# A nanobody against the helical face of a MazG-like protein

A phenylalanine near the N-terminus of the target, a MazG-like family protein from Bacillaceae, offers an aromatic ring amid a helical surface rich in charged residues. A nanobody was modelled against this face. Nothing was measured in a laboratory: every structure and outcome here was computed.

Target sequence: MDMDAFLLRTALDAVESERKRQNEKWGRQRHDYGDWLKILVEEVGEVAQAMQKDMGWGKESDAGNLFEELVHTAAVAVAMAEQVFEQEGLHPGKERDESSKESG

Starting nanobody: QVQLAESGGGLVQAGGSLRLSCAASGRSFSFLNMGWFRQAPGKERDFVAGITYKKGEIYYADSVKGRFTITRDNYKNTLYLQMDSLKPEDTAVYYCKGLAVNPDSYSFRFVWGQGTLVTVSS

The two are predicted to dock like this:
Amino acid sequence: MDMDAFLLRTALDAVESERKRQNEKWGRQRHDYGDWLKILVEEVGEVAQAMQKDMGWGKESDAGNLFEELVHTAAVAVAMAEQVFEQEGLHPGKERDESSKESG
Amino acid sequence: QVQLAESGGGLVQAGGSLRLSCAASGRSFSFLNMGWFRQAPGKERDFVAGITYKKGEIYYADSVKGRFTITRDNYKNTLYLQMDSLKPEDTAVYYCKGLAVNPDSYSFRFVWGQGTLVTVSS
Repeated sequence: MDMDAFLLRTALDAVESERKRQNEKWGRQRHDYGDWLKILVEEVGEVAQAMQKDMGWGKESDAGNLFEELVHTAAVAVAMAEQVFEQEGLHPGKERDESSKESG
Repeated sequence: QVQLAESGGGLVQAGGSLRLSCAASGRSFSFLNMGWFRQAPGKERDFVAGITYKKGEIYYADSVKGRFTITRDNYKNTLYLQMDSLKPEDTAVYYCKGLAVNPDSYSFRFVWGQGTLVTVSS
């Protein structure tokens, strides 16, 4: 294992931490995907704003601020993915039909 | 508010051993990870070893694998780096770094220590 693996795990752990905090603050969120897209785009906008502060355009630069905005953006995508998984109709105990049985 | 302080550096002969400590102090913070980095004169800061707090996974740079051991003591809030079979190319200022989460603001912060010098003589 090396630095790249450490960096990936660090970022993933931060995203998980943010997802847990979102659930503590706002509970279980479900939105139509148009509203999800607006939320995601807003977070991308915050990322862009944090990047521009390093170029002297905005307020005081803070490297932790960019990391935080990127983590927030990823956490929104994770929440969206959770909703997609839930809405695929996967249900504990559901049997697969035989037409999909090609297991590896 | 959270601070990291390294100690244990010094001069040692090649083949020798040193143990570095990184003590965390300050108001209540949780760390998601901590690691050791080093910077030799005129070179970029390099990754040495890291540990994740959630799963306790441990990572080493290839150049130190088998010679260095990272550990932590949760009761003392201290990270350690045991350095064995030291070589002159291990000479560097060693820094600890942590990713902290502020429990009040829920913000992330990078925290670096001040560094401790390790000199390995041939």

Numbering runs sequentially along each chain, without an antibody scheme. The binder's CDR1, CDR2 and framework Phe47 surrounded that ring, the target's Phe6, while CDR3 reached the target's Phe67. Each variant was built on and compared with the best design so far, and its edits were kept only where stated. Edited residues are always the binder's, and the residues they touch are the target's.

## The Phe6 and Phe67 patches

The first variant combined N33Y and K54N. In CDR1, Asn33 had packed against Phe6 and hydrogen-bonded to Thr10; in CDR2, Lys54 had formed a salt bridge with Glu16, near the like-charged Lys20. The pair came out far behind in the prediction. No reliable pose emerged, so crowding by tyrosine and loss of the salt bridge were only possible explanations.

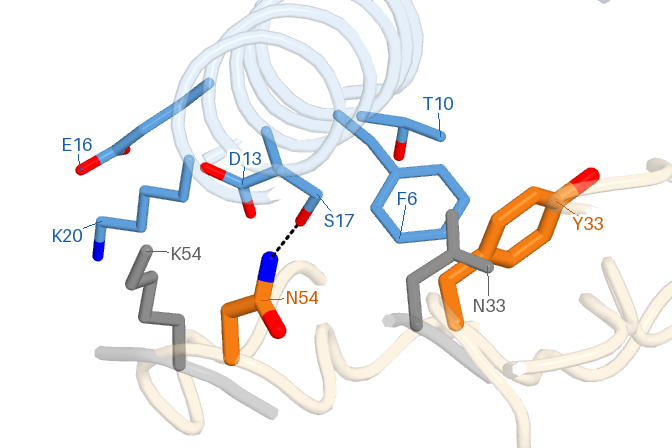
N33Y and K54N near Phe6, Thr10 and Glu16, with old side chains gray, new ones orange and target residues blue. Dashes in these pictures mark polar contacts in a single prediction; the text goes by what most predictions agree on, which may be fewer bonds.

G50A changed a CDR2 glycine that grazed Phe6, while F108L changed a CDR3 ring lying against Ala14, Phe67, Glu68 and Val71. Predicted binding was essentially unchanged. Ala50 packed on Phe6, and Leu108 kept only Val71 and a backbone hydrogen bond to Glu68, so gains and losses may have cancelled.

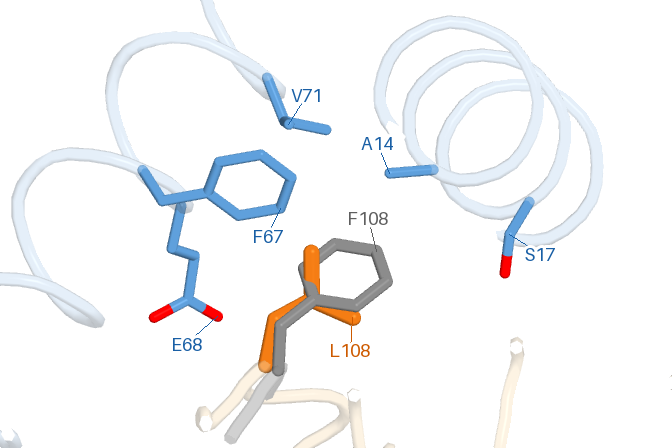
F108L beside Ala14, Phe67, Glu68 and Val71.

N33A removed the amide beside Phe6 and Thr10, and F110I replaced a CDR3 ring resting on Gly64 and Phe67. This variant was predicted to bind better and became the best design so far. Ala33 kept its packing without the hydrogen bond, Ile110 held Phe67, and the binder's Lys65 gained a salt bridge to Asp2. Smaller side chains may have let the surfaces settle together, though neither edit could be credited alone.

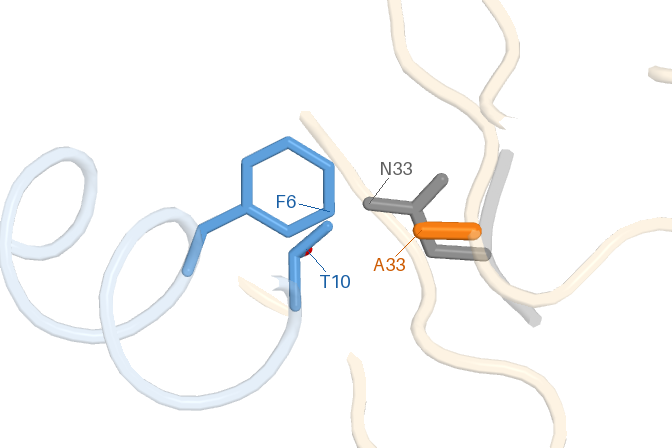
N33A next to Phe6 and Thr10.

## CDR2 and its neighbours along the first helix

I51V and T52R altered adjacent CDR2 residues: Ile51 had brushed Phe6, and Thr52 had packed on Phe6 and Arg9. Predicted binding was reduced. Val51 remained peripheral. Arg52 formed a salt bridge with Asp13 but also approached Arg9, and repulsion or bulk probably outweighed the new bridge.

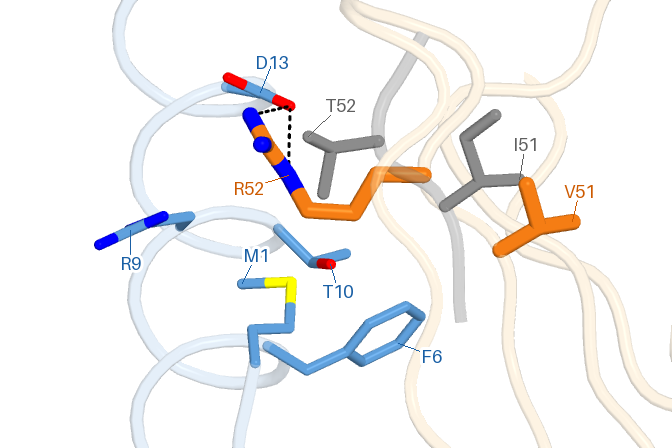
T52R and I51V near Phe6, Arg9 and Asp13.

Y59W enlarged the CDR2 tyrosine covering Asp2, Ala5 and Phe6, and L99W enlarged the CDR3 leucine between Thr10 and Phe67. Together they were predicted to weaken binding greatly. Trp59 added contact with Arg9, but Trp99 traded Phe67 for Phe6, suggesting that the larger rings fitted poorly between the helices.

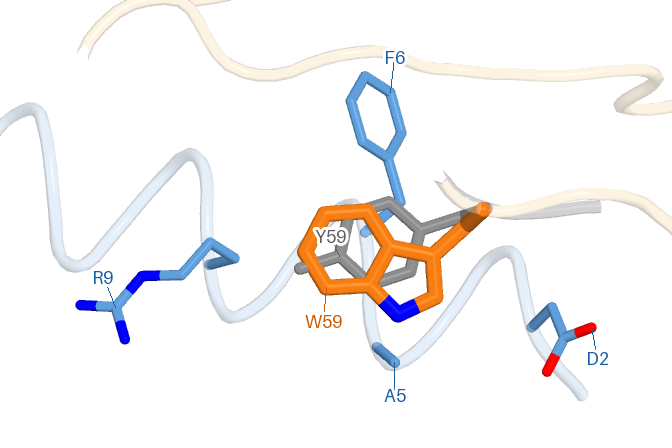
Y59W against Asp2, Ala5, Phe6 and Arg9.

Next came K54M, Y106F and S107L. Lys54 had engaged Asp13 and Glu16; in CDR3, Tyr106 had packed on Arg21 and hydrogen-bonded to Glu24, while Ser107 skimmed Glu68. The prediction stayed about level. Met54 lay along Asp13, Glu16 and Ser17, Phe106 kept Arg21, and Leu107 packed on Glu68. Added packing apparently could replace these polar interactions.

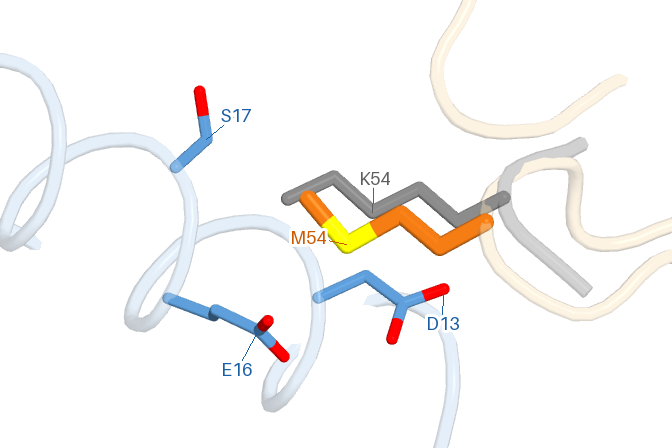
K54M alongside Asp13, Glu16 and Ser17.

G50D and Y59S changed the glycine and tyrosine flanking Phe6, and Y106I changed the tyrosine on Arg21. Predicted binding fell sharply, and no dependable pose was found. A charge beside Phe6 and the loss of aromatic cover were plausible causes.

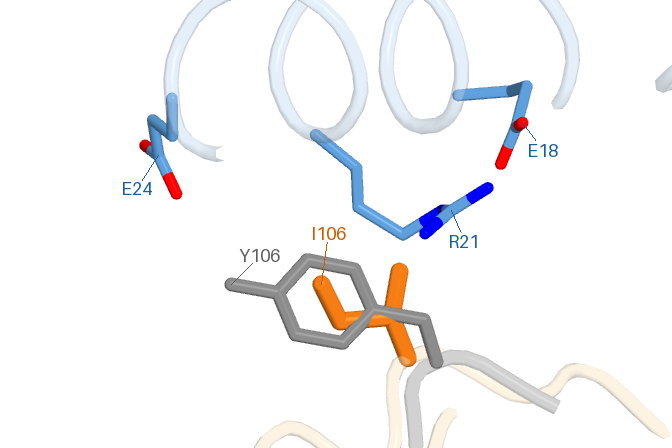
Y106I near Glu18, Arg21 and Glu24, with the variant laid onto the earlier design's pose.

L32Y replaced a CDR1 leucine touching Ala14, while Y59Q removed the ring over Asp2, Ala5 and Phe6. The variant was predicted to bind much worse. Tyr32 gained a hydrogen bond to Ser17, but Gln59 lost Asp2, and the binder's Phe108 lost Val71 and its bond to Glu68. The changes may have shifted CDR3 out of place.

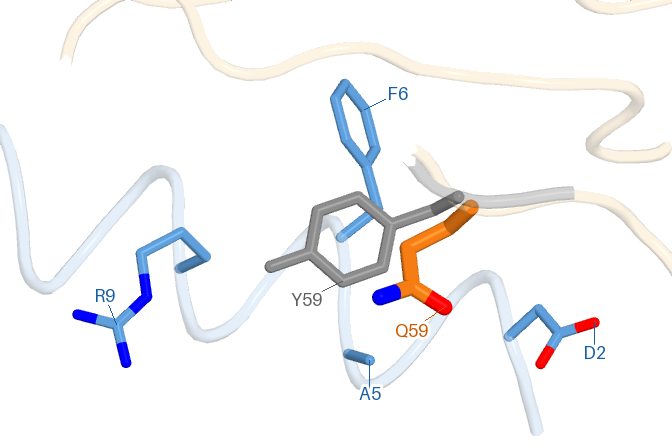
Y59Q beside Asp2, Ala5, Phe6 and Arg9.

## CDR3 and the rim of the Phe6 patch

Y59F removed the hydroxyl from the ring over Phe6, Y106R replaced the tyrosine at Arg21 and Glu24, and F108W enlarged the ring between Ala14 and Val71. These edits were predicted to diminish binding. Phe59 kept its packing, and Arg106 paired with Glu18 but sat near Arg21. Trp108 lacked the backbone bond to Glu68, and the binder's Lys54 lost its salt bridge. Repulsion and lost polar contacts could both have contributed.

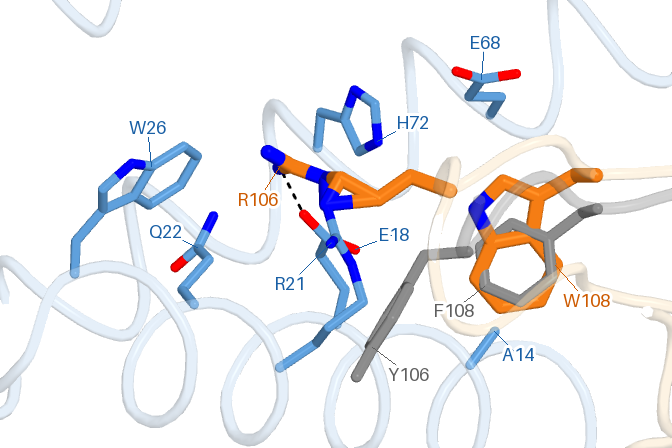
F108W and Y106R among Ala14, Glu18, Arg21 and Glu68.

G35Y put a ring where a CDR1 glycine had made no steady contact, and I110F restored the original phenylalanine in place of the isoleucine on Phe67. The result came out far behind in the prediction. Tyr35 reached Phe6 and Phe110 spread over Ala63, Gly64 and Phe67, but the binder's Leu99 lost Thr10. Since the starting design had accommodated Phe110, crowding by Tyr35 seemed the likelier problem.

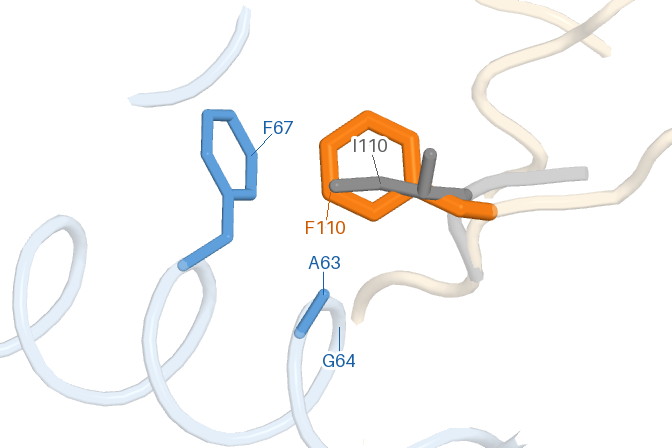
I110F facing Ala63, Gly64 and Phe67.

T52W and Y59R changed the threonine on Phe6 and Arg9 and the tyrosine on Asp2, Ala5 and Phe6. Predicted binding was greatly reduced. Trp52 hydrogen-bonded to Thr10, but Arg59 kept only Ala5, and the binder's Lys65 lost Asp2. New contacts from the binder's Phe37 to Met3 and Phe6 suggested a shifted, less favorable fit.

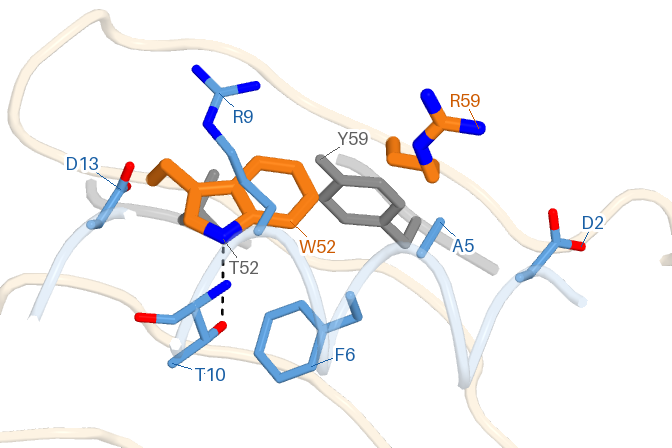
T52W and Y59R around Ala5, Phe6, Arg9 and Thr10.

## The stretch from Asp13 to Ser17

L32H replaced the leucine on Ala14, and K54N shortened the lysine that reached Asp13 and Glu16. The pair was predicted to bind worse. Both new side chains merely skimmed the helix, probably packing too poorly to replace their predecessors. K54N was compatible with a pose here, hinting that Tyr33 had been the greater difficulty in the first variant.

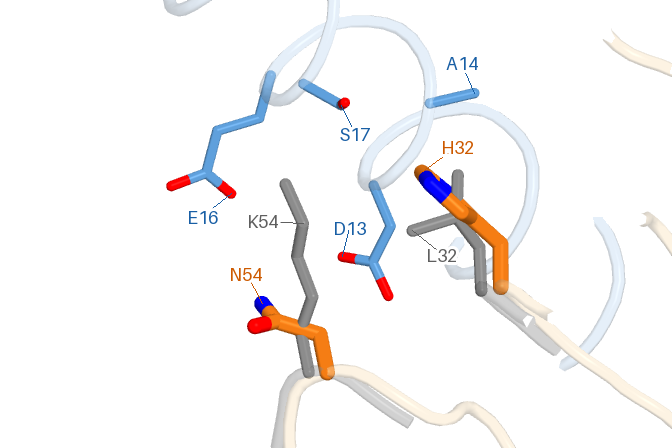
K54N and L32H near Asp13, Ala14, Glu16 and Ser17.

L32I changed the branching of the leucine on Ala14, and A33S added a hydroxyl to the alanine on Phe6 and Thr10. Predicted binding hardly moved. Ile32 shifted to Asp13, and Ser33 restored a hydrogen bond to Thr10. Small size seemed to matter more at position 33 than that bond.

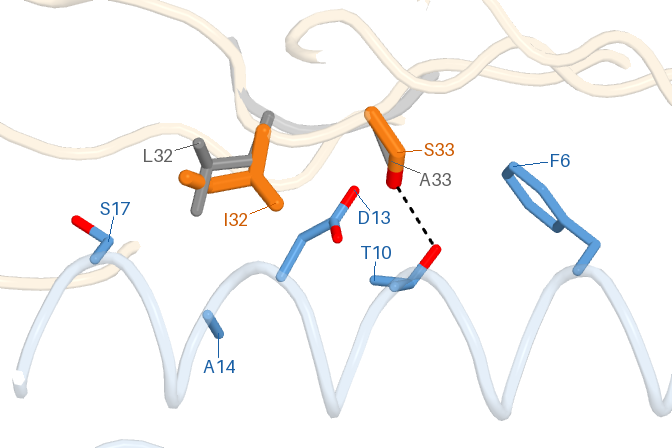
L32I and A33S by Phe6, Thr10, Asp13 and Ala14.

L32E, T52M and K54L altered the residues on Ala14, on Phe6 and Arg9, and on Asp13 and Glu16, respectively. They were predicted to weaken binding severely. Glu32 hydrogen-bonded to Ser17 and Met52 extended to Thr10 and Asp13, but Leu54 made no steady contact. The binder's Glu57 also came near the like-charged Asp13. Lost reach at position 54 and extra negative charge beside an acidic patch may both have hurt.

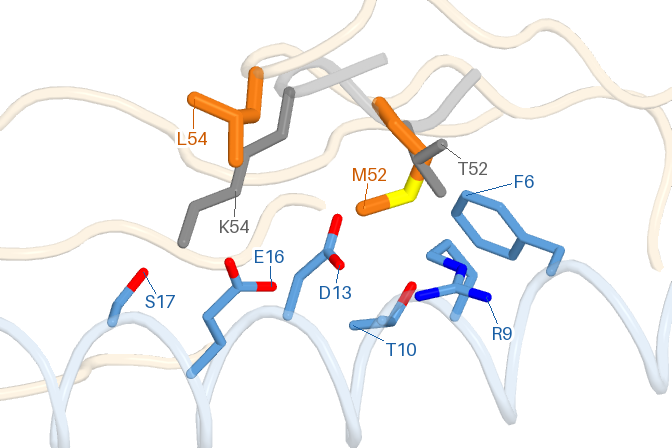
T52M and K54L along Phe6, Arg9, Asp13 and Glu16.

## Between the helices and around Arg9

L99K put a charge in place of the leucine bridging Thr10 and Phe67, while S107G removed the serine grazing Glu68. The variant was predicted to bind far worse and gave no trustworthy pose. Burying lysine in a largely nonpolar space would be costly, although a more flexible loop could also have contributed.

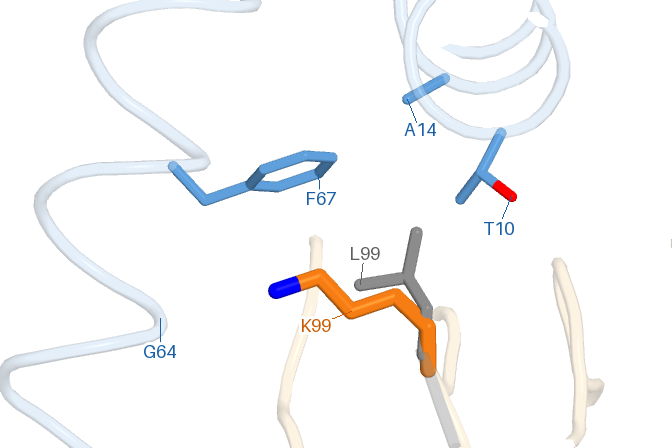
L99K amid Thr10, Ala14, Gly64 and Phe67.

G50N and Y59R again changed the glycine beside Phe6 and the tyrosine over it. Predicted binding dropped steeply, with the pose left uncertain. Position 50 had accepted alanine, so asparagine may have been too large or polar, and Arg59 had already appeared in another heavy loss.

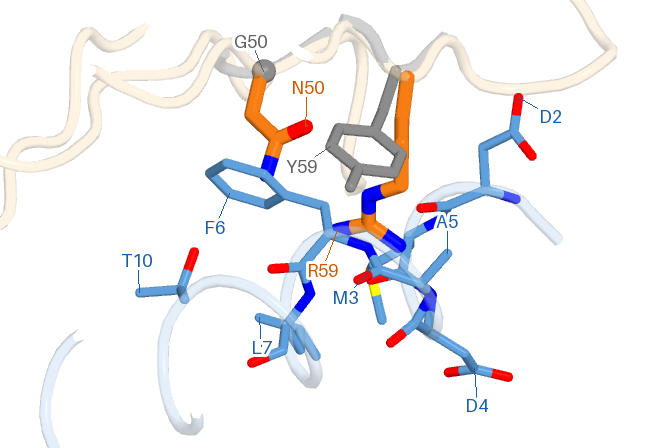
Y59R and G50N near Asp2, Ala5 and Phe6, with the variant laid onto the earlier design's pose.

E57Q neutralized the CDR2 glutamate paired with Arg9, and Y59V shrank the tyrosine on Asp2, Ala5 and Phe6. This combination came out far behind in the prediction. Gln57 offered a hydrogen bond instead of a salt bridge, and Val59 lost Ala5. Both changes probably loosened CDR2's hold on the helix.

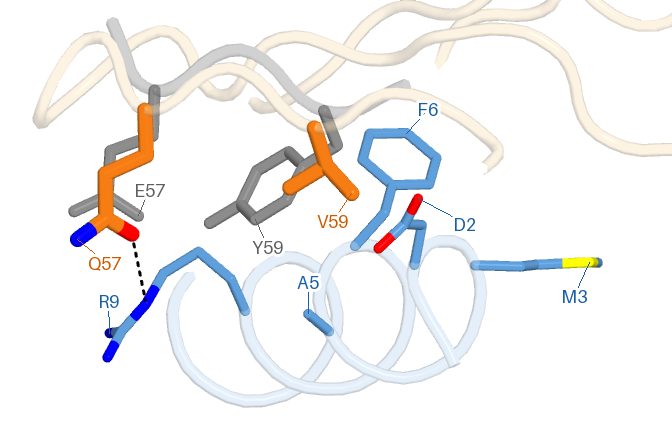
Y59V and E57Q near Asp2, Ala5, Phe6 and Arg9.

## The edge near Arg21

L32I, replacing the leucine on Ala14, returned alongside Y106G, which removed the ring at Arg21 and Glu24, and R109S, at a CDR3 arginine without steady contact. The trio was predicted to boost binding and became the best design so far. Ile32 packed on Asp13, Gly106 only brushed the target, and Ser109 stayed clear. The contacts did not explain the gain. L32I had earlier been part of a neutral variant, so a change in CDR3's shape or charge was one possibility.

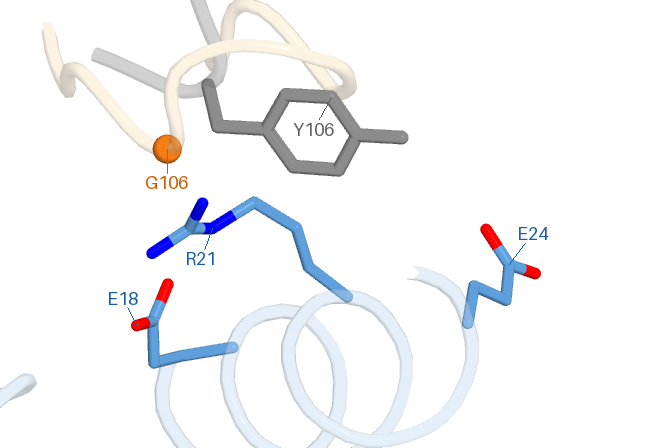
Y106G near Glu18, Arg21 and Glu24.

F31I changed a CDR1 residue with no steady contact, and P103I replaced a CDR3 proline that just reached Arg21. Predicted binding was about the same. Neither isoleucine engaged the target, which probably explained the tolerance, although the binder's Glu57 lost its salt bridge with Arg9.

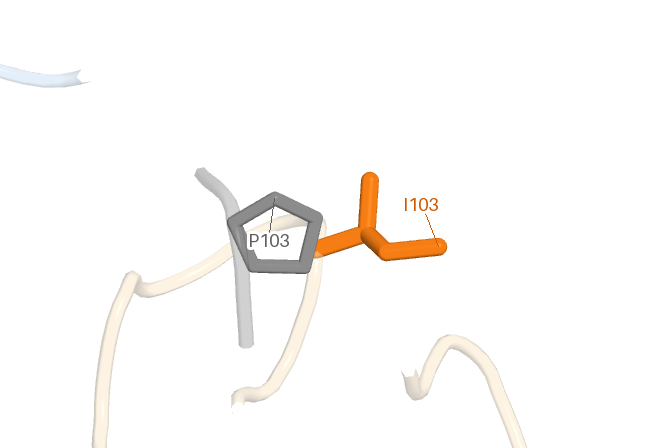
P103I, with no target residue close enough to be drawn.

## What the target wants from a binder

The best design overall carried L32I, N33A, Y106G, R109S and F110I. It was predicted to bind far better than the starting nanobody, with a confidently modelled interface.

Final nanobody: QVQLAESGGGLVQAGGSLRLSCAASGRSFSFIAMGWFRQAPGKERDFVAGITYKKGEIYYADSVKGRFTITRDNYKNTLYLQMDSLKPEDTAVYYCKGLAVNPDSGSFSIVWGQGTLVTVSS

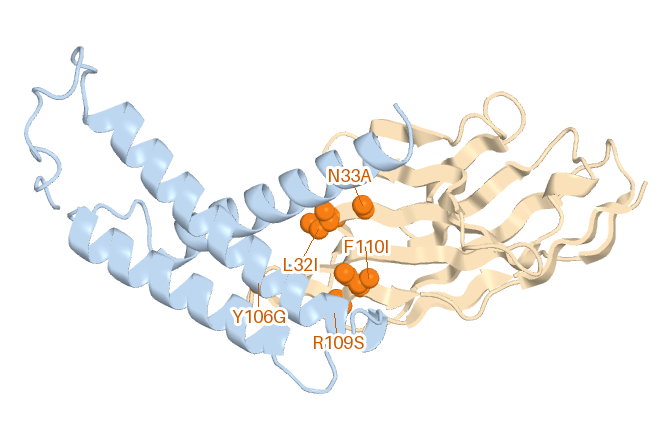
The whole final complex, with the target pale blue, the binder pale orange and side chains that differ from the start as orange spheres.

The predictions favored a close fit around the target's Phe6. On the binder, that meant alanine or serine at 33, glycine or alanine at 50, compact Thr52, and the rings of Tyr59 and the unedited Phe47. Every variant that replaced Tyr59 fell behind, though each carried other edits.

At the target's Phe67, they favored nonpolar binder residues: Leu99, Ile110 and Phe108, whose backbone also bonded to Glu68. Leucine at 108 was tolerated alongside Ala50. Along the first helix, leucine or isoleucine suited position 32, and position 54 seemed to need a long, flexible lysine or methionine. Glu57 complemented the target's Arg9, although that bridge did not appear essential, and position 106 needed no ring.

The predictions argued against bulk at binder positions 33, 35, 52 and 99, polar or charged groups at 50 and 99, and arginines next to the target's Arg9 or Arg21. Because edits always came in groups, these preferences remain inferences, but extra contacts alone were a poor guide to predicted binding.